The target was an antibiotic biosynthesis monooxygenase family protein from Pseudomonadota.

Target sequence: MDETSPVERQLAAEAAPAVLINLLTLDGADKARFPEAWTGDARFMRRQPGIIPTQLHRAIGESPTCLNHALWESTGTFRAAFTHPEFTARLSAYPSTAVASLHLFQQVAANGICAG

Starting nanobody, numbered sequentially along the chain: QVQLVESGGGVVQTGDSLMLSCTVSGHYSSTYPSGWFRQTPRKQREFVAAILAGGFLEIYGNSVKGRFTVSRDNAKNMVYLRMNSLKPEDTAVYFCAVASSNDIFWIFSHRYKYWGQGTQVTVSS

This is the structural model for those sequences.
Amino acid sequence: MDETSPVERQLAAEAAPAVLINLLTLDGADKARFPEAWTGDARFMRRQPGIIPTQLHRAIGESPTCLNHALWESTGTFRAAFTHPEFTARLSAYPSTAVASLHLFQQVAANGICAG
Amino acid sequence: QVQLVESGGGVVQTGDSLMLSCTVSGHYSSTYPSGWFRQTPRKQREFVAAILAGGFLEIYGNSVKGRFTVSRDNAKNMVYLRMNSLKPEDTAVYFCAVASSNDIFWIFSHRYKYWGQGTQVTVSS
Repeated sequence: MDETSPVERQLAAEAAPAVLINLLTLDGADKARFPEAWTGDARFMRRQPGIIPTQLHRAIGESPTCLNHALWESTGTFRAAFTHPEFTARLSAYPSTAVASLHLFQQVAANGICAG
Repeated sequence: QVQLVESGGGVVQTGDSLMLSCTVSGHYSSTYPSGWFRQTPRKQREFVAAILAGGFLEIYGNSVKGRFTVSRDNAKNMVYLRMNSLKPEDTAVYFCAVASSNDIFWIFSHRYKYWGQGTQVTVSS
């Protein structure tokens, strides 16, 4: 059995900058409520040290999936925002059927392809 | 087949401190979040606090922020809730629970698979 989830270990690690990817899935009946809940979270997150503005994406077609993408100065700045009691309180605005798949990444350089 | 047993509840006065303990036994992953919830007869079960294995993340409900501290001792398979500056509003049955998955919605009780029987905390005014 997995002893530690990847995101928990990522939040403890030291990395700068950090790219946040969060895939959110909702039941179709709850899909209309997502923009309001996310907007509240986004307003809070915009005020936190170390964030570069977030972008919300909707899946193409009928998929109930949304993607949140953000850049943080470090894993540490994201961890501080993510564990803030105001953020925790705002999670209650999401439908109880919401499922989040959150992951932190570092950009990498590949010669001739991407700068990192 | 995970079993949880809370202890440490009781009757105390407003302003007192109390520490609850939860013994976790059986075959489970210690990497899943552990949480504390509380319930009064008239209300739904309220999220109190949660902690991930190793103590990397501690999450608190607004009503207890700054007063309560969640911790765990993986060597002893124990989860703790230290409650300071208790108020009559903290009177409830307190339950410990272990989640069945890792996602960010630790505040939802339906994300927890294993539950203790609960321990009563009563705070006199």

All structures and effects on binding described here came from computation, and none was measured in an experiment.

The first step made two replacements in the binder's CDR2 loop, Ala53Gly and Phe56Leu. Ala53 had no lasting contact with the target, while Phe56 rested against target Ala12. Compared with the starting design, the pair produced tighter predicted binding, and the variant became the current lead. Leu56 kept the contact with target Ala12 and added Arg9, Gly53 grazed target Glu8, and the neighboring binder Leu57 gained target Glu8 and Arg79. Smaller residues may have let the loop settle closer to this helix, though neither replacement was tested alone.

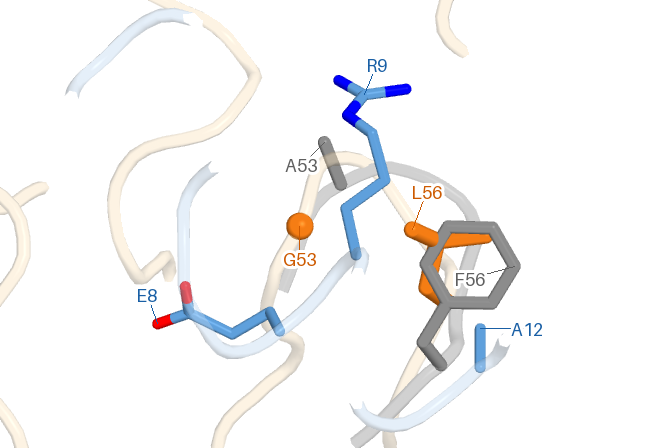
Phe56Leu and Ala53Gly beside target Glu8, Arg9 and Ala12, with old side chains in gray, new ones in orange and target residues in blue. Dashes in these pictures mark polar contacts in a single prediction; a bond that most other predictions lack is treated as absent in the text.

The second step paired Leu57Ile in CDR2 with Ile104Arg in CDR3. Leu57 had touched target Glu8, Leu11 and Arg79, and Ile104 had touched target Phe82, Ala100 and Leu102. For predicted binding, the combination was beneficial, and both replacements were carried forward. Ile57 kept target Glu8 and Leu11, and Arg104 kept target Ala100 and Leu102. Each position had lost a partner, so the contacts did not explain the gain.

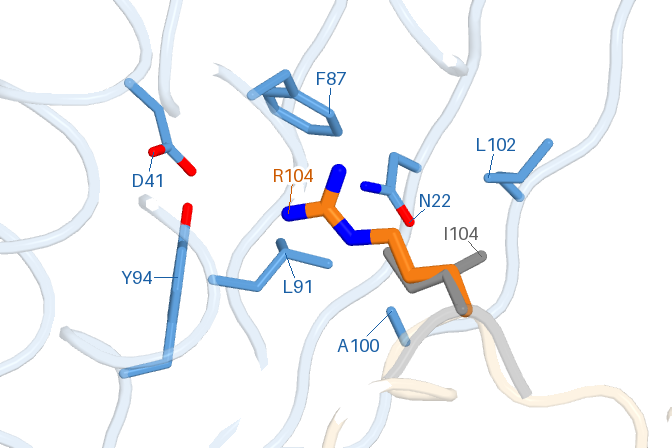
Ile104Arg, with target residues including Asp41, Ala100 and Leu102.

Next came Gly54Asp in CDR2 and Phe108Trp in CDR3. Gly54 had no regular partner, and Phe108 lay against target Leu91 and Ser92. There was reason to expect that these replacements made binding weaker, so they were dropped. Asp54 formed a salt bridge with target Arg9, while Trp108 spread over target Ser92, Tyr94, Pro95 and Ser96 but left Leu91. Losing that hydrophobic contact, or the flexibility of glycine, may have outweighed the new interactions.

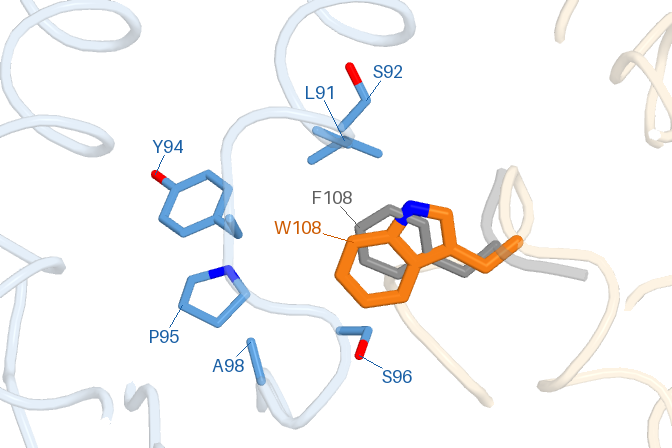
Phe108Trp near target Leu91, Ser92, Tyr94, Pro95 and Ser96.

The fourth step tried Thr31Ser in CDR1, where the threonine had no consistent hold on the target. The variant was predicted to bind about as strongly as the current lead, which stayed in place. Ser31 only brushed target Glu3, suggesting that threonine's extra methyl group mattered little here.

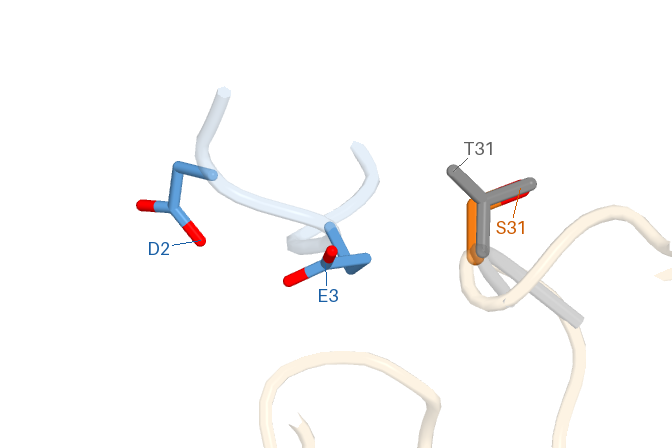
Thr31Ser beside target Asp2 and Glu3.

The fifth step combined Ile57Met in CDR2 with Asn102Thr and Ile107Thr in CDR3. Ile57 had contacted target Glu8 and Leu11, Asn102 had no stable partner, and Ile107 had sat against target Thr88, Leu91 and Ser92. Applied to the current lead, the set yielded a far looser predicted binder and was discarded. The variant could not be placed reliably on the target, leaving its contacts unknown. Putting polar threonine beside target Leu91 was one possible cost.

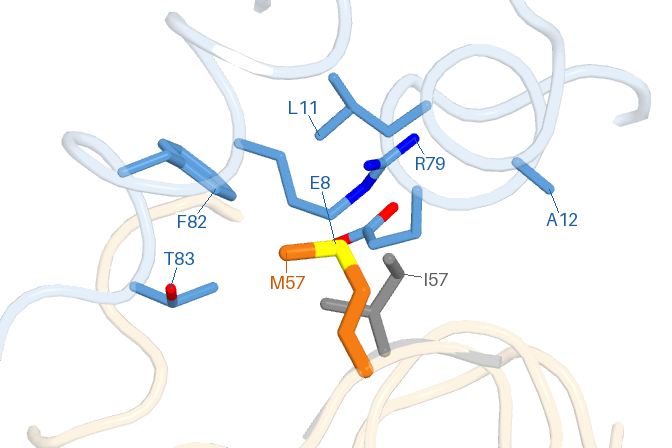
Ile57Met, with target residues including Glu8, Leu11 and Arg79.

The sixth step introduced Gly53Tyr and Gly55Tyr in CDR2. Gly53 had lightly touched target Glu8, and Gly55 had made no persistent contact. Compared with the current lead, the two tyrosines produced much looser predicted binding and were not kept. No dependable bound arrangement emerged. Glycine takes little room and permits backbone angles that other residues resist, so the rings may have crowded or reshaped the turn.

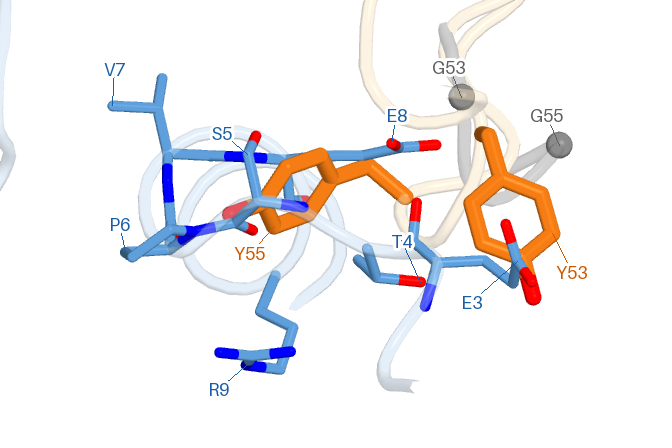
The Gly53Tyr and Gly55Tyr variant laid onto the earlier design's pose, beside target Glu3 through Arg9.

The seventh step brought together Gly54Asn, Arg104His and Phe108Ile. Gly54 still lacked a regular partner, Arg104 touched target Ala100 and Leu102, and Phe108 touched target Leu91 and Ser92. For modelled binding, the trio was very harmful, and the current lead stood. The variant's position on the target was too uncertain to read contacts from, and with two loops altered, no single replacement could be blamed.

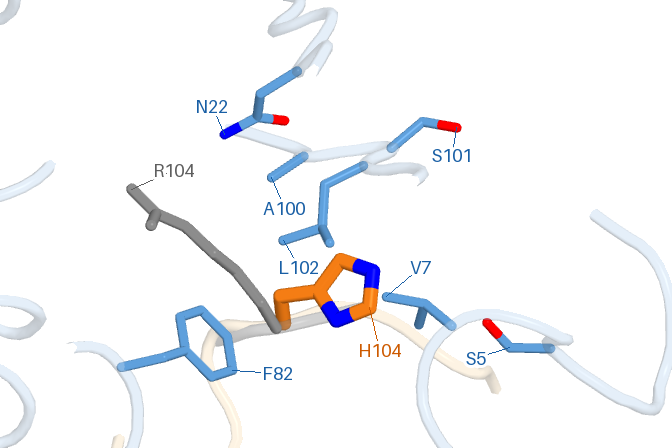
Arg104His, with target residues including Phe82, Ala100 and Leu102.

The eighth step changed all three loops, with Ser30Ala, Ile59Phe and Ile107Val. Ser30 had no lasting contact, Ile59 met target Thr83 and Thr88, and Ile107 met target Thr88, Leu91 and Ser92. There was reason to expect stronger binding from this set, and it became the current lead. Ala30 reached target Glu3, Phe59 lay against target Phe82 and Thr83, and Val107 retained target Thr88 and Leu91. The new pairing of aromatic side chains was a plausible source of the gain, although this step alone could not show that.

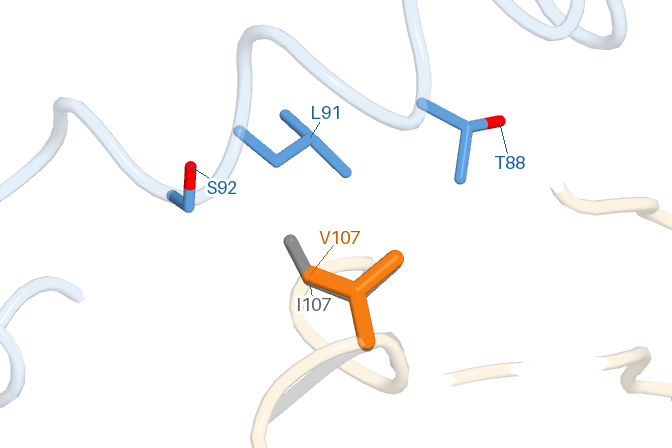
Ile107Val beside target Thr88, Leu91 and Ser92.

The ninth step altered adjacent CDR3 residues, with Arg104Asn and Phe105Tyr. By then Arg104 formed a salt bridge with target Asp41 and touched Phe82, Ala100 and Leu102. Phe105 nestled among target Leu24, Leu91, Tyr94, Ala98, Val99 and Ala100. The variant was computed to bind about as strongly as the current lead and was not adopted. Yet Asn104 held no consistent contact, and Tyr105 had exchanged the whole pocket for target Val7. The binder appeared to sit differently, and the contacts did not explain the even result.

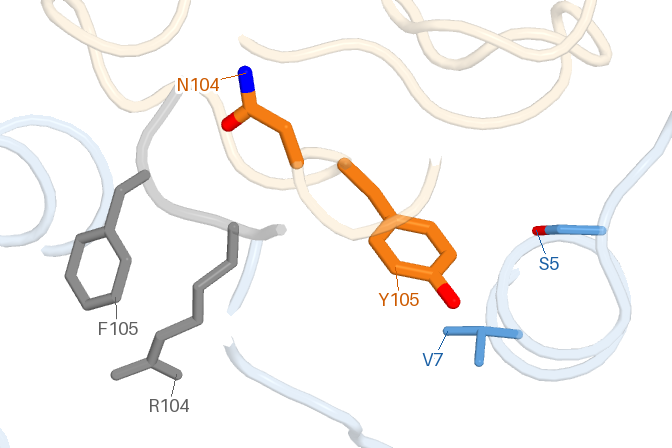
Phe105Tyr and Arg104Asn near target Ser5 and Val7, with the old binder laid onto the new pose.

The tenth step was Arg104Ile alone, restoring the starting residue in place of the arginine that bridged to target Asp41. It yielded a tighter predicted binder, which became the current lead. Ile104 gave up the salt bridge but kept target Phe82, Ala100 and Leu102. This nonpolar patch probably suited a compact hydrocarbon better than a charged group, which is costly to pull away from water. The result also hinted that the second step had gained through Leu57Ile.

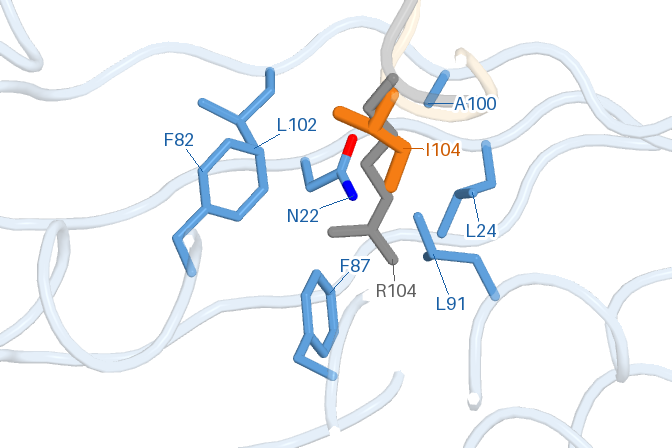
Arg104Ile, with target residues including Phe82, Ala100 and Leu102.

The eleventh step, Ile57Leu, also restored a starting residue. Ile57 was then in contact with target Leu11, Ala12 and Arg79. Compared with the current lead, leucine produced looser predicted binding, so isoleucine stayed. Leu57 touched target Glu8 in place of Ala12. Binder Gly53 also lost its backbone hydrogen bond to target Glu8, binder Leu56 lost target Ala12, and binder Asp103 lost target Ala100. Isoleucine branches closer to the backbone than leucine, which may have helped position the surrounding loop.

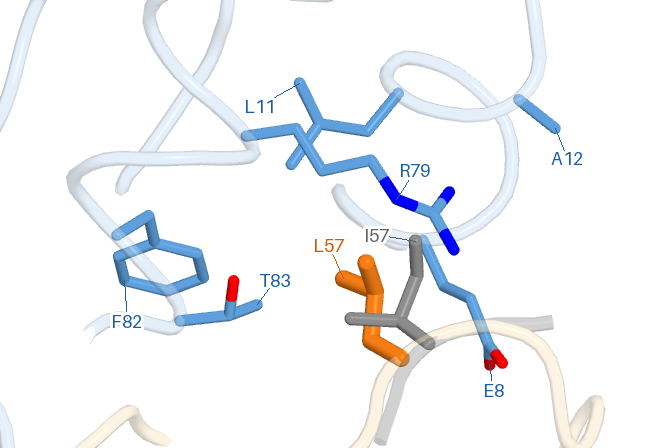
Ile57Leu near target Glu8, Leu11, Ala12 and Arg79.

The twelfth step made Phe59Ile in CDR2, removing the ring that lay against target Phe82 and Thr83. For predicted binding, the replacement was harmful, and Phe59 was retained. Ile59 went back to target Thr83 and Thr88 without reaching Phe82, and binder Asp103 again lost target Ala100. This isolated one part of the eighth step and supported the idea that the aromatic contact was useful.

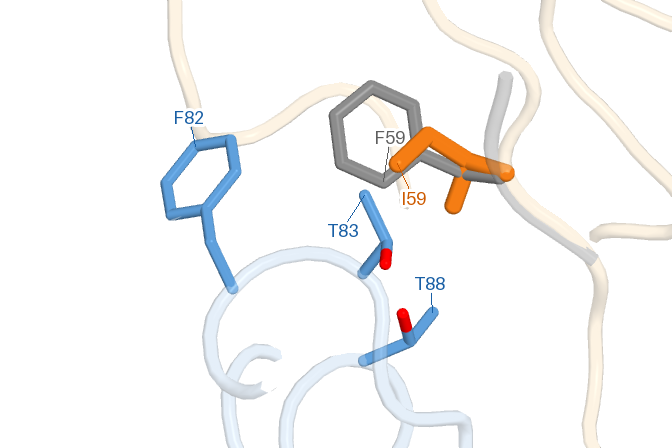
Phe59Ile beside target Phe82, Thr83 and Thr88.

The thirteenth step combined Phe59Leu, Ile104Tyr and Phe105Trp. Phe59 and Ile104 both touched target Phe82, while Phe105 occupied the pocket around target Leu24 and Tyr94. There was reason to expect far weaker binding, and the set was rejected. Leu59 kept only target Thr83, and Tyr104 met target Val7 and Leu102, so neither reached target Phe82. Trp105 gained a hydrogen bond to the backbone of target Ala98 but lost Leu24 and Val99. The larger CDR3 side chains may have fitted this hydrophobic surface poorly, though their effects could not be separated from that of Leu59.

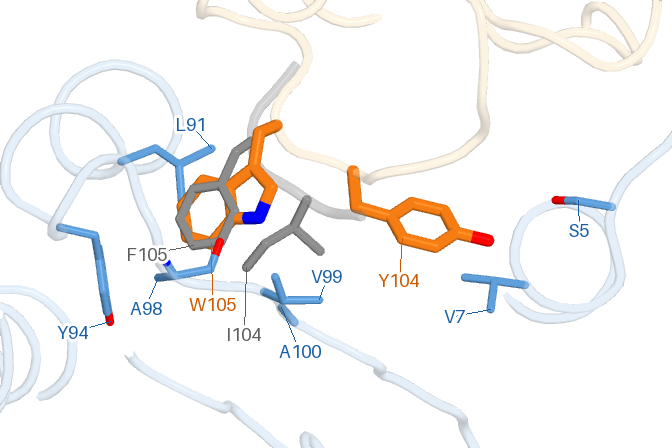
Phe105Trp and Ile104Tyr, with target residues including Val7, Leu91, Tyr94 and Ala98.

The fourteenth step made Gly54Lys and Gly55Thr in CDR2, where both glycines now formed backbone hydrogen bonds to target Glu8. The variant was predicted to bind much less strongly than the current lead and was set aside. Both backbone bonds survived, and Thr55 added another hydrogen bond to target Glu8 along with packing against Glu8 and Ala12. Binder Leu56, however, lost its hold on those same target residues. Threonine may have gained its contacts by displacing its neighbor, while lysine may have been unwelcome near the positive charge of target Arg9.

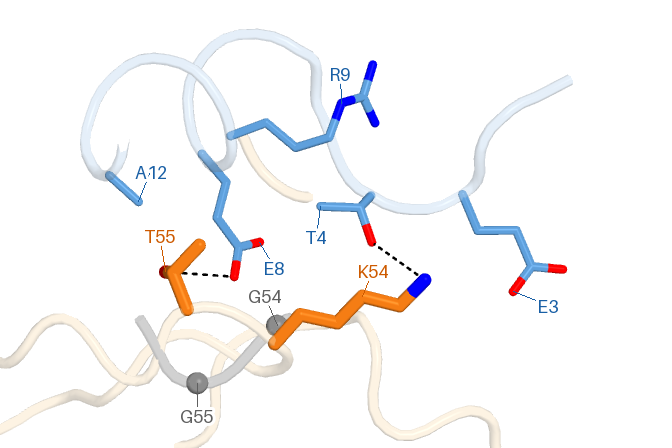
Gly55Thr and Gly54Lys near target Glu8, Arg9 and Ala12.

The fifteenth step joined Gly55Phe, Phe59Ile and Phe105Leu. Gly55 had bonded to target Glu8, Phe59 had touched target Phe82 and Thr83, and Phe105 had filled its hydrophobic pocket. Together the replacements yielded a far looser binder in the prediction, and none was kept. There was no trustworthy bound structure to inspect. Phe59Ile had already been unfavorable alone, and a crowded turn or an underfilled pocket could have added to the loss.

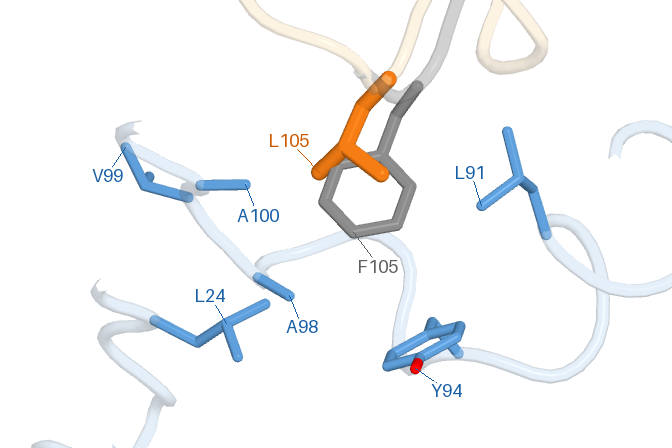
Phe105Leu among target Leu24, Leu91, Tyr94, Ala98, Val99 and Ala100.

The sixteenth step tried Tyr28Thr and Thr31Ser in CDR1. Tyr28 had no regular contact, and Thr31 now leaned on target Glu3. Compared with the current lead, the pair produced roughly equivalent predicted binding and was not carried forward. Thr28 likewise found no partner, and Ser31 kept target Glu3, consistent with these positions lying at a tolerant edge of the interface.

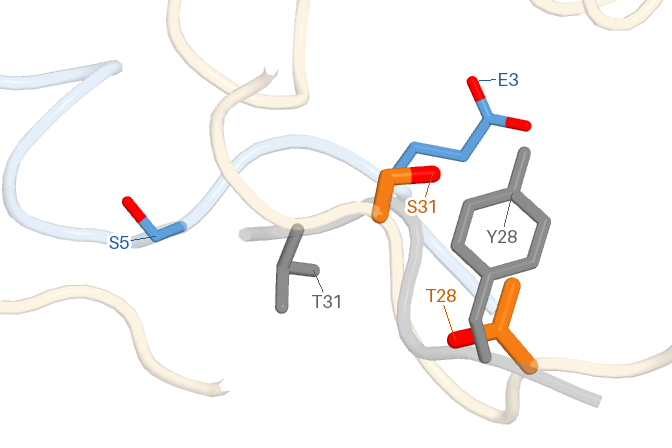
Thr31Ser and Tyr28Thr, with target Glu3 and Ser5.

The seventeenth step made Gly54Phe and Leu56Thr in CDR2. Both old residues bonded to target Glu8 through their backbones, and Leu56 also pressed against target Glu8 and Ala12. For computed binding, the pair was harmful, leaving the current lead unchanged. The backbone bonds persisted, Phe54 touched target Pro6, Glu8 and Arg9, and Thr56 added hydrogen bonds to target Glu8 and Arg79. However, neither Thr56 nor binder Ile57 reached target Ala12, and the added contacts perhaps could not repay that lost nonpolar packing.

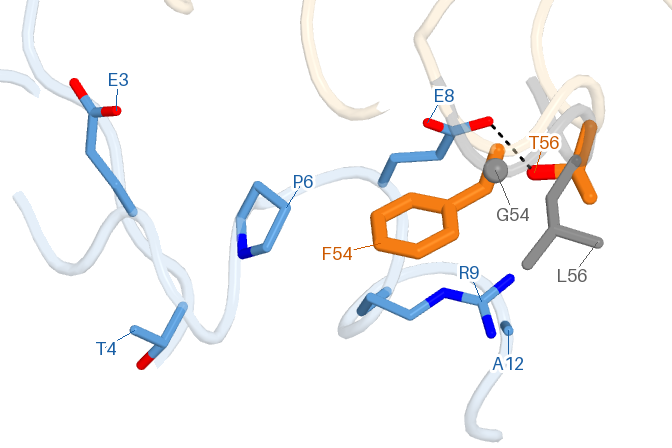
Leu56Thr and Gly54Phe near target Pro6, Glu8, Arg9 and Ala12.

The best design overall was the one from the tenth step, carrying Ser30Ala, Ala53Gly, Phe56Leu, Leu57Ile, Ile59Phe and Ile107Val. Its predicted binding was far better than that of the starting nanobody, with moderate confidence in the modelled interface.

Final sequence: QVQLVESGGGVVQTGDSLMLSCTVSGHYSATYPSGWFRQTPRKQREFVAAILGGGLIEFYGNSVKGRFTVSRDNAKNMVYLRMNSLKPEDTAVYFCAVASSNDIFWVFSHRYKYWGQGTQVTVSS

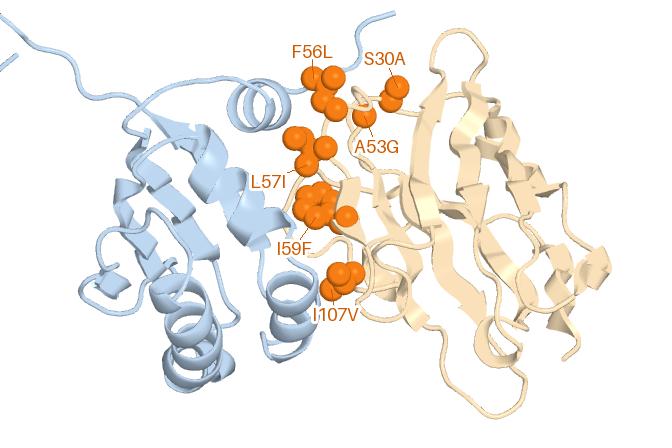
The whole final complex, with the target in pale blue, the binder in pale orange and the side chains that differ from the start as orange spheres.

The predictions favored a binder that gripped this target mainly through CDR2 and CDR3. In CDR2, that meant glycines at 53 to 55, whose backbones joined that of Leu56 in hydrogen bonding to target Glu8. It also meant aliphatic side chains at 56 and 57 against the helix bearing target Leu11 and Ala12, and an aromatic ring at 59 against target Phe82. In CDR3, the preference was for isoleucine at 104 on target Phe82, Ala100 and Leu102. Single replacements gave the clearest support to binder Ile57, Phe59 and Ile104.

The favored design also kept Phe105 in the pocket around target Leu24 and Tyr94, and Val107 and Phe108 against target Leu91, although these positions were only changed alongside others and one Tyr105 variant fared about as well. Binder Trp106 on target Phe82, and the hydrogen bonds from binder His110 and Arg111 to the target backbone around Ser96, were never tested by replacement. The predictions argued against adding side chains to the glycine turn, putting a charge at 104, or giving up snug hydrophobic packing for an extra salt bridge or hydrogen bond.